User: The target is a bacterial integron gene cassette protein. Where does the starting minibinder sit on it?

Target sequence: MHPPARYTLTEVEWDVMVAAMHTELIEIAKQRRIVTYSELALMLPVYIHPGSYTFTRLLSRVCGDAERAGEGLLCALVVSKATGIPGGGYFTGIAERGCVEDDPIDCWRADVERVFARWEGQ

Starting binder sequence: MSKLEELLELMEKAGDPRFKKYPEAIEIILSVYTDEELEELKENYKKYGMINAWIDMYFGKGEEEFEEEN

Modelled complex:
């Protein structure tokens, strides 16, 4: 006895979840908040486990789209409950973007401040 | 009343904050499921208080986040 067998969201489901996650992250940015992956997952229309490949793909898509749109790197606001910083996928992205700081945490902090500044007073 | 409508009504009567904020999104997402799947989702909703995409949890694991939440 197990749940419906689905490996991925349909395109329509995907688009809806992307839009909802984007909405939540913008609201979080305007409040100058940091949230955990689990907290974000509980805000969405349907629950997708934050440890899943689908959740990671959603967050990556929202974050990439936001960065390209000049909205800031919204995934900077989403952190592991245990560490208080983003997961390894975030820092792989920082390396690809050419972080020049000795400590990648300083690049992350700068990303957070840029997001907060982008949405200040909005 | 359809199985979809039964589940949506259950969420509404429960005062689900996700349904309050995203009622149309939830209806769109749930519309892709069969009646059998909707019945399973309804039973899971009664147990957990949320619509859980079981298949995604069953097949996917972001080890970093999953380990930190467990």
């Amino acid at each position: 006895m197990h749940p419906p067998a689905r490996y991925t969201l349909t395109e329509v489901e995907w688009d809806v979840m992307v839009a909802a996650m984007h909405t939540e992250l913008i609201e979080i940015a305007k409040q100058r908040r940091i949230v955990t992956y689990s907290e974000l997952a509980l805000m969405l229309p349907v629950y997708i486990h934050p440890g899943s490949y689908t959740f990671t793909r959603l967050l990556s898509r929202v974050c990439g789209d936001a960065e390209r749109a000049g909205e800031g790197l919204l995934c900077a606001l989403v952190v592991s409950k245990a560490t208080g910083i983003p997961g390894g996928g975030y820092f792989t992205g920082i390396a690809e973007r050419g972080c020049v700081e000795d400590d990648p945490i300083d690049c992350w902090r700068a990303d957070v401040e840029r997001v907060f500044a982008r949405w200040e007073g909005q | 009343m359809s199985k979809l409508e039964e589940l949506l009504e259950l969420m509404e009567k429960a005062g689900d904050p996700r349904f309050k904020k995203y009622p149309e999104a939830i209806e769109i997402i749930l519309s892709v499921y069969t009646d059998e799947e909707l019945e399973e989702l309804k039973e899971n909703y009664k147990k957990y208080g949320m619509i859980n995409a079981w298949i995604d949890m069953y097949f996917g694991k972001g080890e970093e986040e999953f380990e930190e939440e467990n």

Expert: It covers the target's N-terminal loop around Arg6, a helix running past Val12, Glu13 and Glu24, and a loop containing Pro45, Val46 and Tyr47. The structures are models, so every effect on binding is a prediction rather than a measurement. Replacements are always in the binder, and each design is compared with the baseline, the best design so far.

User: What does Phe59 to Ile do?

Expert: It gives a large predicted loss. Phe59, in a binder loop, only grazes the target's Tyr53, yet with Ile there is no reliable model of the complex. So faint a contact does not explain the result.

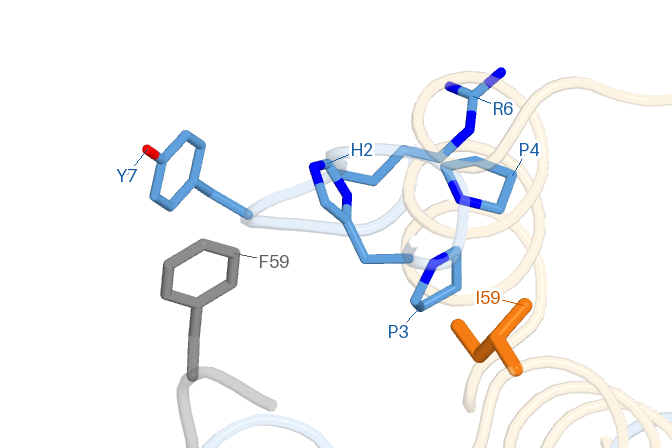
Phe59 to Ile overlaid on the baseline pose near target Pro3, Pro4 and Arg6, with the old side chain gray, the new one orange and target residues blue. Each close-up shows one of several predicted models, with close polar atoms joined by dashes; the text goes by what most predictions agree on, which may be fewer bonds.

User: And Phe59 to Leu?

Expert: Again the predicted loss is large, with no dependable pose. Both replacements stay hydrophobic but lack the flat aromatic ring, which may support the binder's own loop.

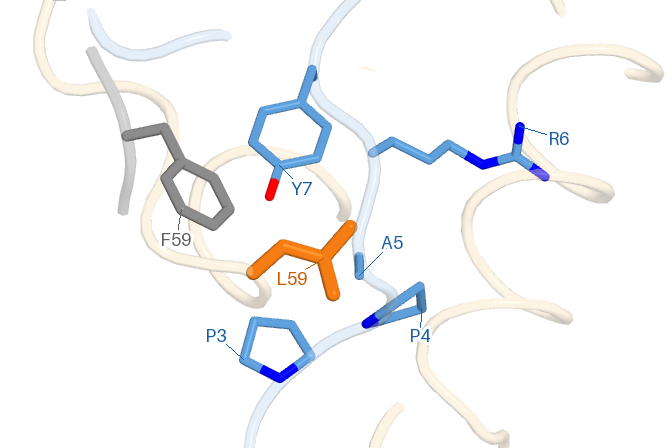
Phe59 to Leu overlaid on the baseline pose near target Pro4, Arg6 and Tyr7.

User: What about Ile51 to Arg with Glu65 to Asp?

Expert: The pair brings a predicted loss. Ile51, in a loop, packs on the target's Val46 and shares a backbone hydrogen bond with its Tyr47; Arg only brushes target Leu42. Asp65 gives up Glu65's packing on target Tyr37 and Pro50. The binder shifts, and its Met50 and Ala53 also release Tyr47. A charge probably suits the Val46 surface poorly, but either replacement could be responsible.

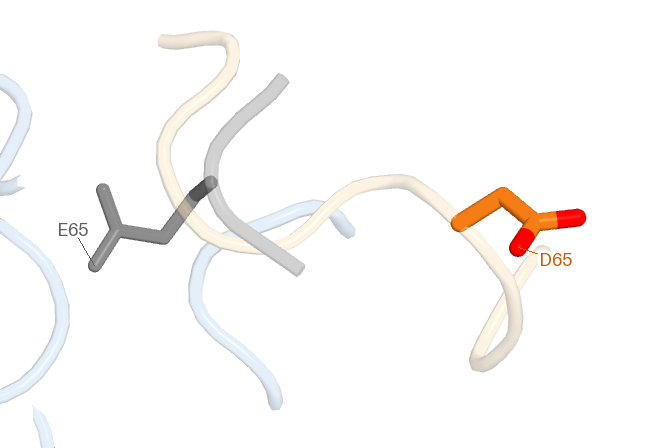
Glu65 to Asp, with the old binder overlaid on the new pose and no target residue close enough to draw.

User: How do Arg18 to His and Glu37 to His fare together?

Expert: A loss is predicted. In a shifted pose, His18 keeps the hydrogen bond to the backbone of target Leu42 and packs on Pro45 instead of Leu44. His37 still touches target Arg6 but, being mostly neutral, lacks Glu37's salt bridge. Their separate effects are unknown.

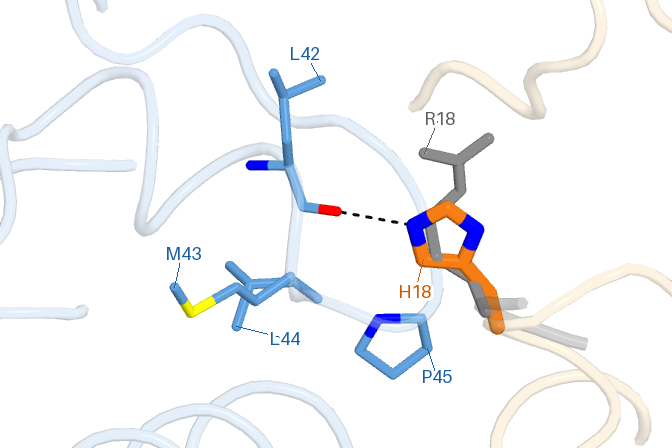
Arg18 to His beside target Leu42, Leu44 and Pro45.

User: What happens with Ile51 to Tyr?

Expert: This is a large predicted loss, and the binder finds no convincing placement. The bulky ring may not fit where Ile meets the target's Val46, disturbing the backbone pairing with Tyr47.

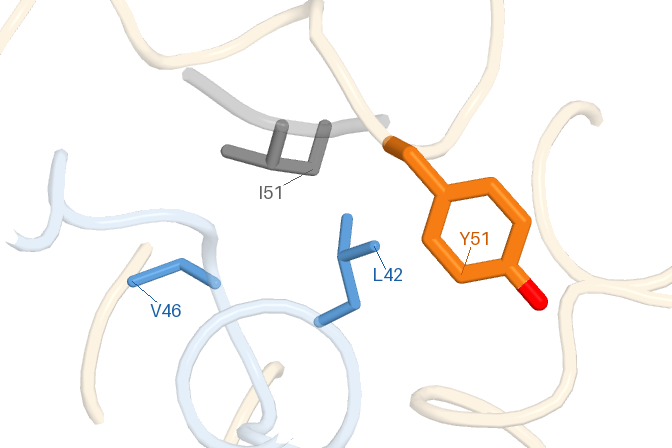
Ile51 to Tyr overlaid on the baseline pose near target Leu42 and Val46.

User: And Trp54 to Ser?

Expert: It yields a predicted gain and becomes the baseline. In this binder loop, Trp packs on the target's Pro3, whereas Ser lies against Ile48. The pose moves, and binder Arg18 loses its hydrogen bond to target Leu42. A smaller side chain may let the loop settle differently, though the contacts offer no clear reason.

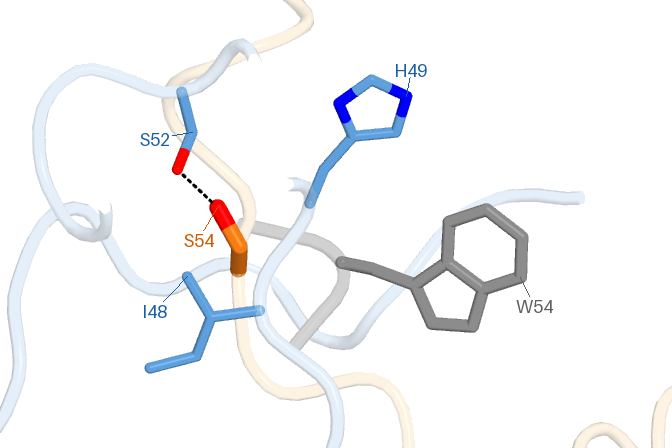
Trp54 to Ser near target Ile48, His49 and Ser52, with the old binder overlaid on the new pose.

User: What comes of Glu37 to Lys with Tyr48 to Phe?

Expert: Predicted binding is essentially unchanged, so the baseline stays. Both sit in the binder's fourth helix. Lys37 forfeits the salt bridge to target Arg6, Phe48 drops a faint contact with target Met1, and the pose shifts. That salt bridge therefore looks dispensable here.

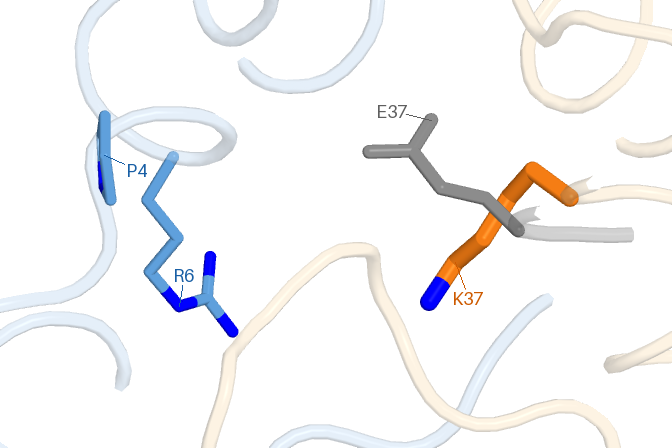
Glu37 to Lys near target Pro4 and Arg6.

User: How about Ala25 to Gly with Val32 to Gln?

Expert: Together they give a predicted gain, and both carry forward. In the binder's third helix, Ala25 packs on target Pro45, while Gly merely skims Val16. Val32 packs on target Glu13 and makes a backbone hydrogen bond to Arg6; the longer, polar Gln instead packs against and hydrogen bonds to Thr10. Binder Phe66 also picks up target Pro50. The Thr10 bond plausibly helps, but neither replacement is tested alone.

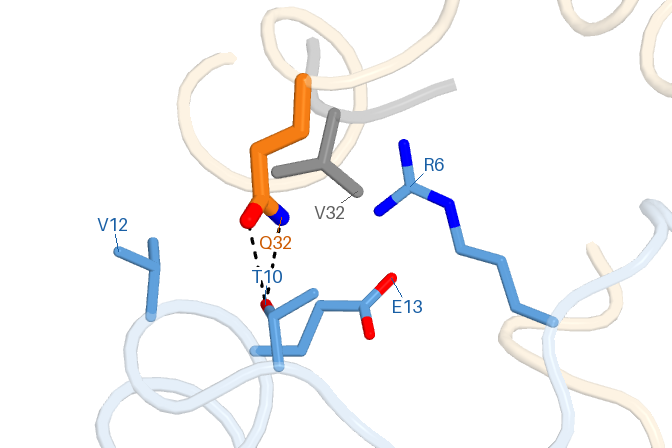
Val32 to Gln among target Arg6, Thr10, Val12 and Glu13.

User: What do Phe66 to Tyr and Glu68 to His do?

Expert: They make no appreciable predicted difference and are not kept. In the binder's C-terminal helix, Tyr66 preserves the ring's packing on target His49 and Pro50 and adds Gly51. Position 68 only skirts the target around Gly87 with either side chain.

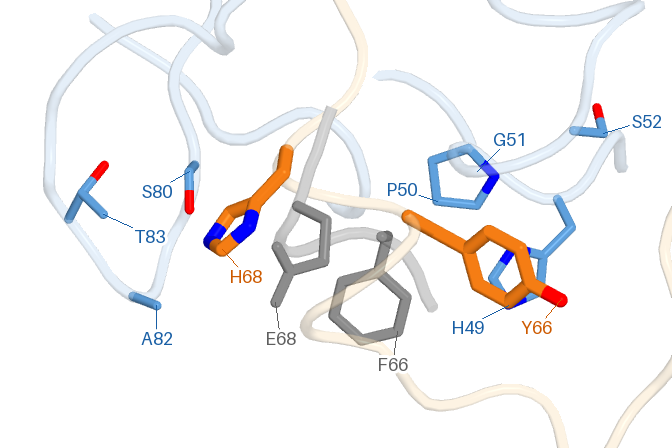
Phe66 to Tyr and Glu68 to His near target His49, Pro50, Gly51 and Ser80.

User: What does Phe59 to Leu do on this baseline?

Expert: A large predicted loss follows, with no trustworthy pose. Phe59 now has no persistent target contact, which strengthens the inference that its ring shapes the binder itself.

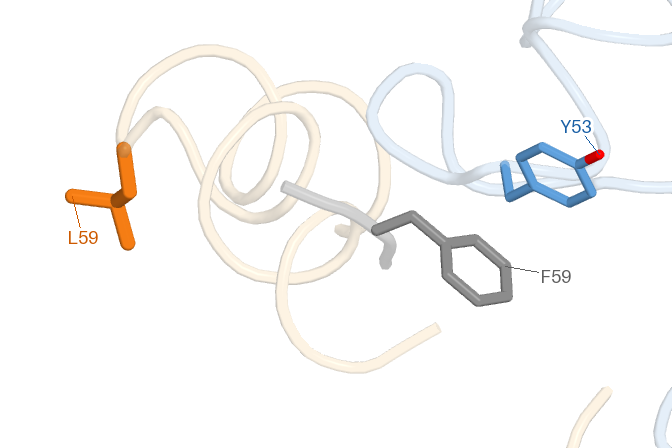
Phe59 to Leu overlaid on the baseline pose near target Tyr53.

User: And Ile51 to Val?

Expert: The prediction is about level, and Ile stays. Val retains both the packing on target Val46 and the backbone bond with Tyr47. Set beside the Arg and Tyr designs, this suggests the position suits a compact, branched hydrophobic side chain.

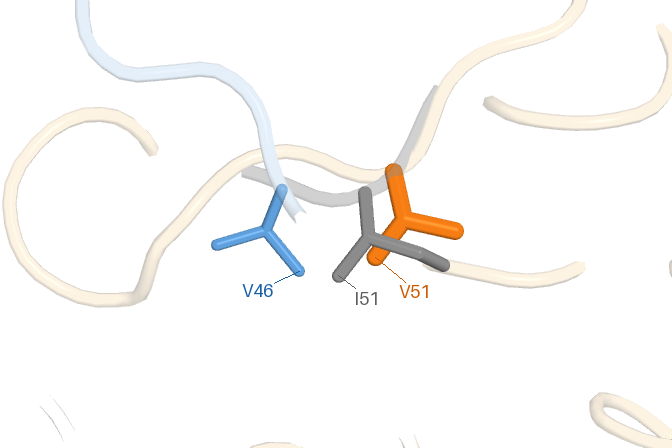
Ile51 to Val beside target Val46.

User: What about Ile29 to Ser with Tyr58 to Ser?

Expert: The predicted loss is large. Ile29, in the third helix, packs on target Glu13, Val16 and Val46, while Ser makes only glancing contacts. In the loop, Ser58 loses Tyr58's packing on target Gly51 and Ser52. The binder shifts, and its Ile51 leaves Val46. Stripping away so much nonpolar surface is the likely cause, though the two effects cannot be separated.

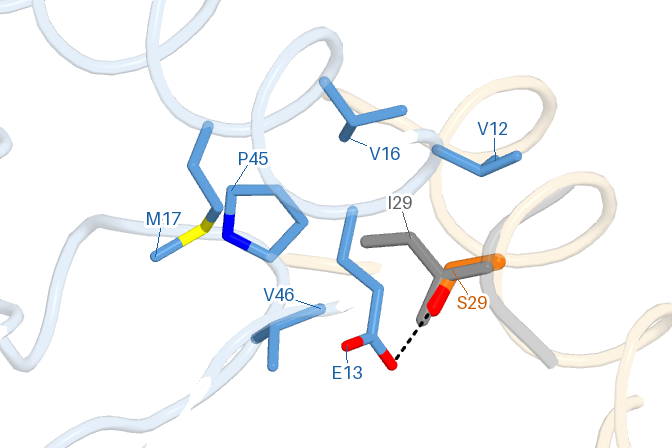
Ile29 to Ser near target Val12, Glu13, Val16 and Val46.

User: How does Gln32 to Pro turn out?

Expert: It produces a large predicted loss, leaving the binder's placement uncertain. Pro cannot reproduce Gln's hydrogen bond to target Thr10, and because it lacks a backbone NH, it may also distort the helix.

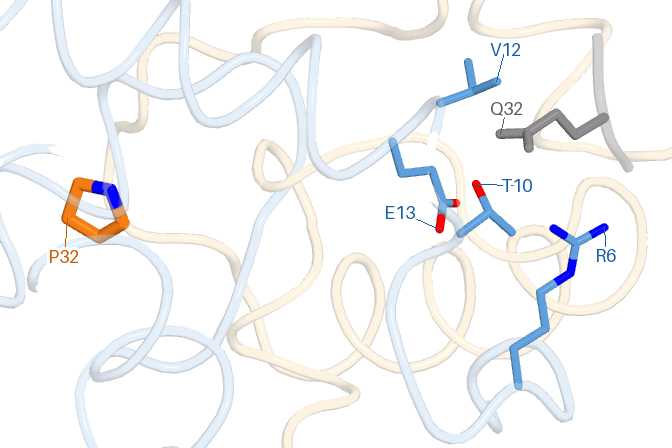
Gln32 to Pro overlaid on the baseline pose near target Thr10, Val12 and Glu13.

User: And Lys21 to Val?

Expert: The models give a large predicted loss and no settled complex. Lys21, in the binder's second helix, forms salt bridges with the target's Glu24 and Glu27. Short, uncharged Val can form neither, which suggests this acidic patch needs a positive partner.

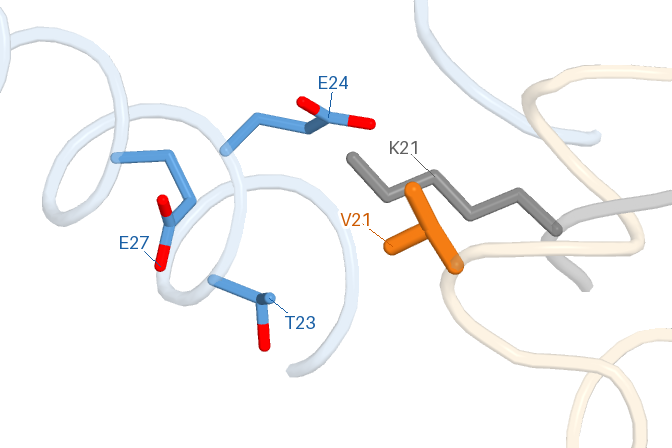
Lys21 to Val near target Thr23, Glu24 and Glu27.

User: What happens with Ser54 to Trp?

Expert: There is little predicted change, so Ser remains. By this stage Ser54 hydrogen bonds to the backbone of target Thr8, whereas Trp just brushes Arg6, and binder Phe66 loses target Pro50. Serine's earlier advantage seems to depend on the surrounding sequence and pose.

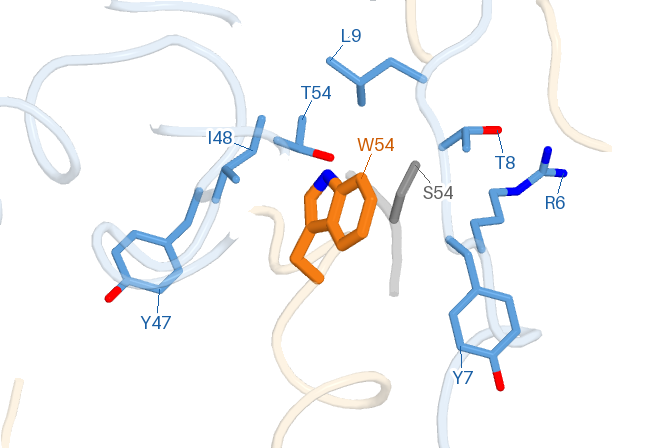
Ser54 to Trp near target Arg6, Thr8 and Tyr47.

User: What does Ile28 to Leu do?

Expert: A gain is predicted, making this the new baseline. From the third helix, Ile28 only grazes target Val12 and Val16, while Leu packs properly on Val12. The pose shifts, and binder Ile55 gains packing on target Thr8, Leu9 and Thr54. Leu branches farther from the backbone, which may improve both the helix and its fit.

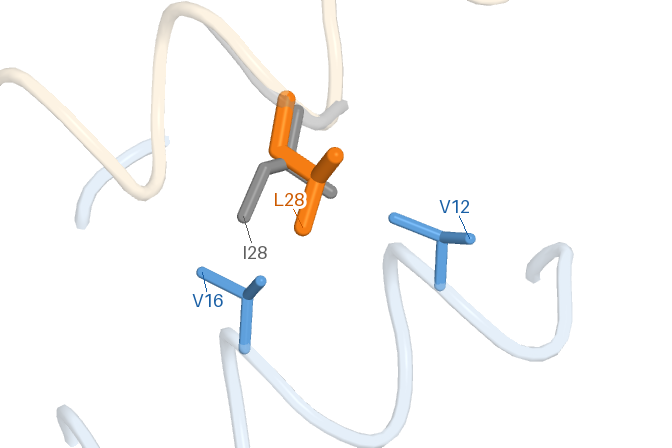
Ile28 to Leu beside target Val12 and Val16.

User: And Asn52 to Pro with Glu65 to Lys?

Expert: Predicted binding holds roughly steady, and neither is kept. Loop position 52 lightly touches target Val46 and Tyr47 either way, and Lys65 grazes target Gly51 where Glu had no lasting contact. As the pose moves, binder Glu63 gains target Ser52, while the Glu37 salt bridge to target Arg6 and Ile55's packing on target Tyr7 disappear.

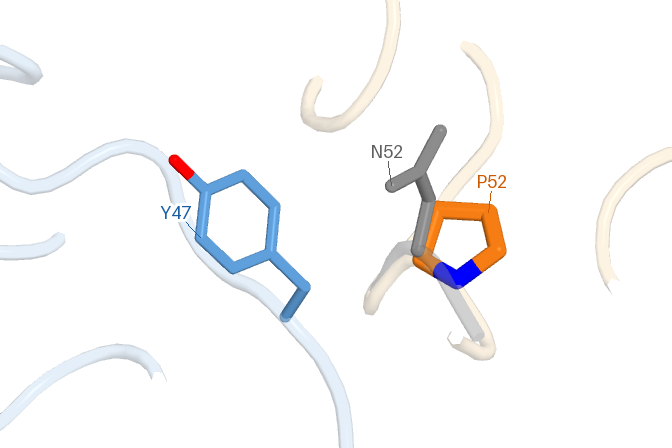
Asn52 to Pro beside target Tyr47.

User: Which design is best overall?

Expert: The one combining Trp54 to Ser, Ala25 to Gly, Val32 to Gln and Ile28 to Leu. It shows a large predicted gain over the start, and its interface is modeled with confidence.

Final binder sequence: MSKLEELLELMEKAGDPRFKKYPEGIELILSQYTDEELEELKENYKKYGMINASIDMYFGKGEEEFEEEN

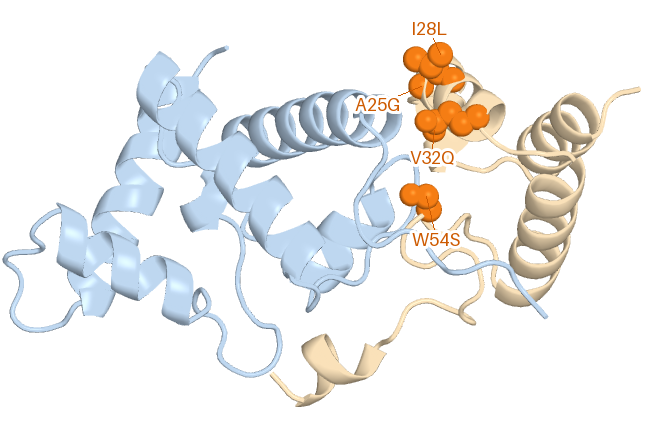
The final complex, with the target pale blue, the binder pale orange and side chains that differ from the start as orange spheres.

User: What does this target want from a binder?

Expert: The predictions favor a hydrophobic center, with binder Leu28 on target Val12, Ile29 against target Val16 and Val46, and Ile or Val at 51 on Val46. Binder residues 51 and 53 pair their backbones with target Tyr47, and Ile55 packs along the target's N-terminal loop.

Around that center, they favor a positive side chain at binder position 21 for target Glu24 and Glu27. The best model also has polar partners in Gln32 for target Thr10 and Ser54 for target Glu13, though serine's benefit varies with context. An aromatic ring at 66 rests on target His49, and Phe59 appears important despite scarcely meeting the target.

The replacements to avoid, by these predictions, are Ile or Leu at 59, Tyr and possibly Arg at 51, Pro at 32, Val at 21, and Ser at 29 and 58 together. The salt bridge from binder Glu37 to target Arg6 appears optional.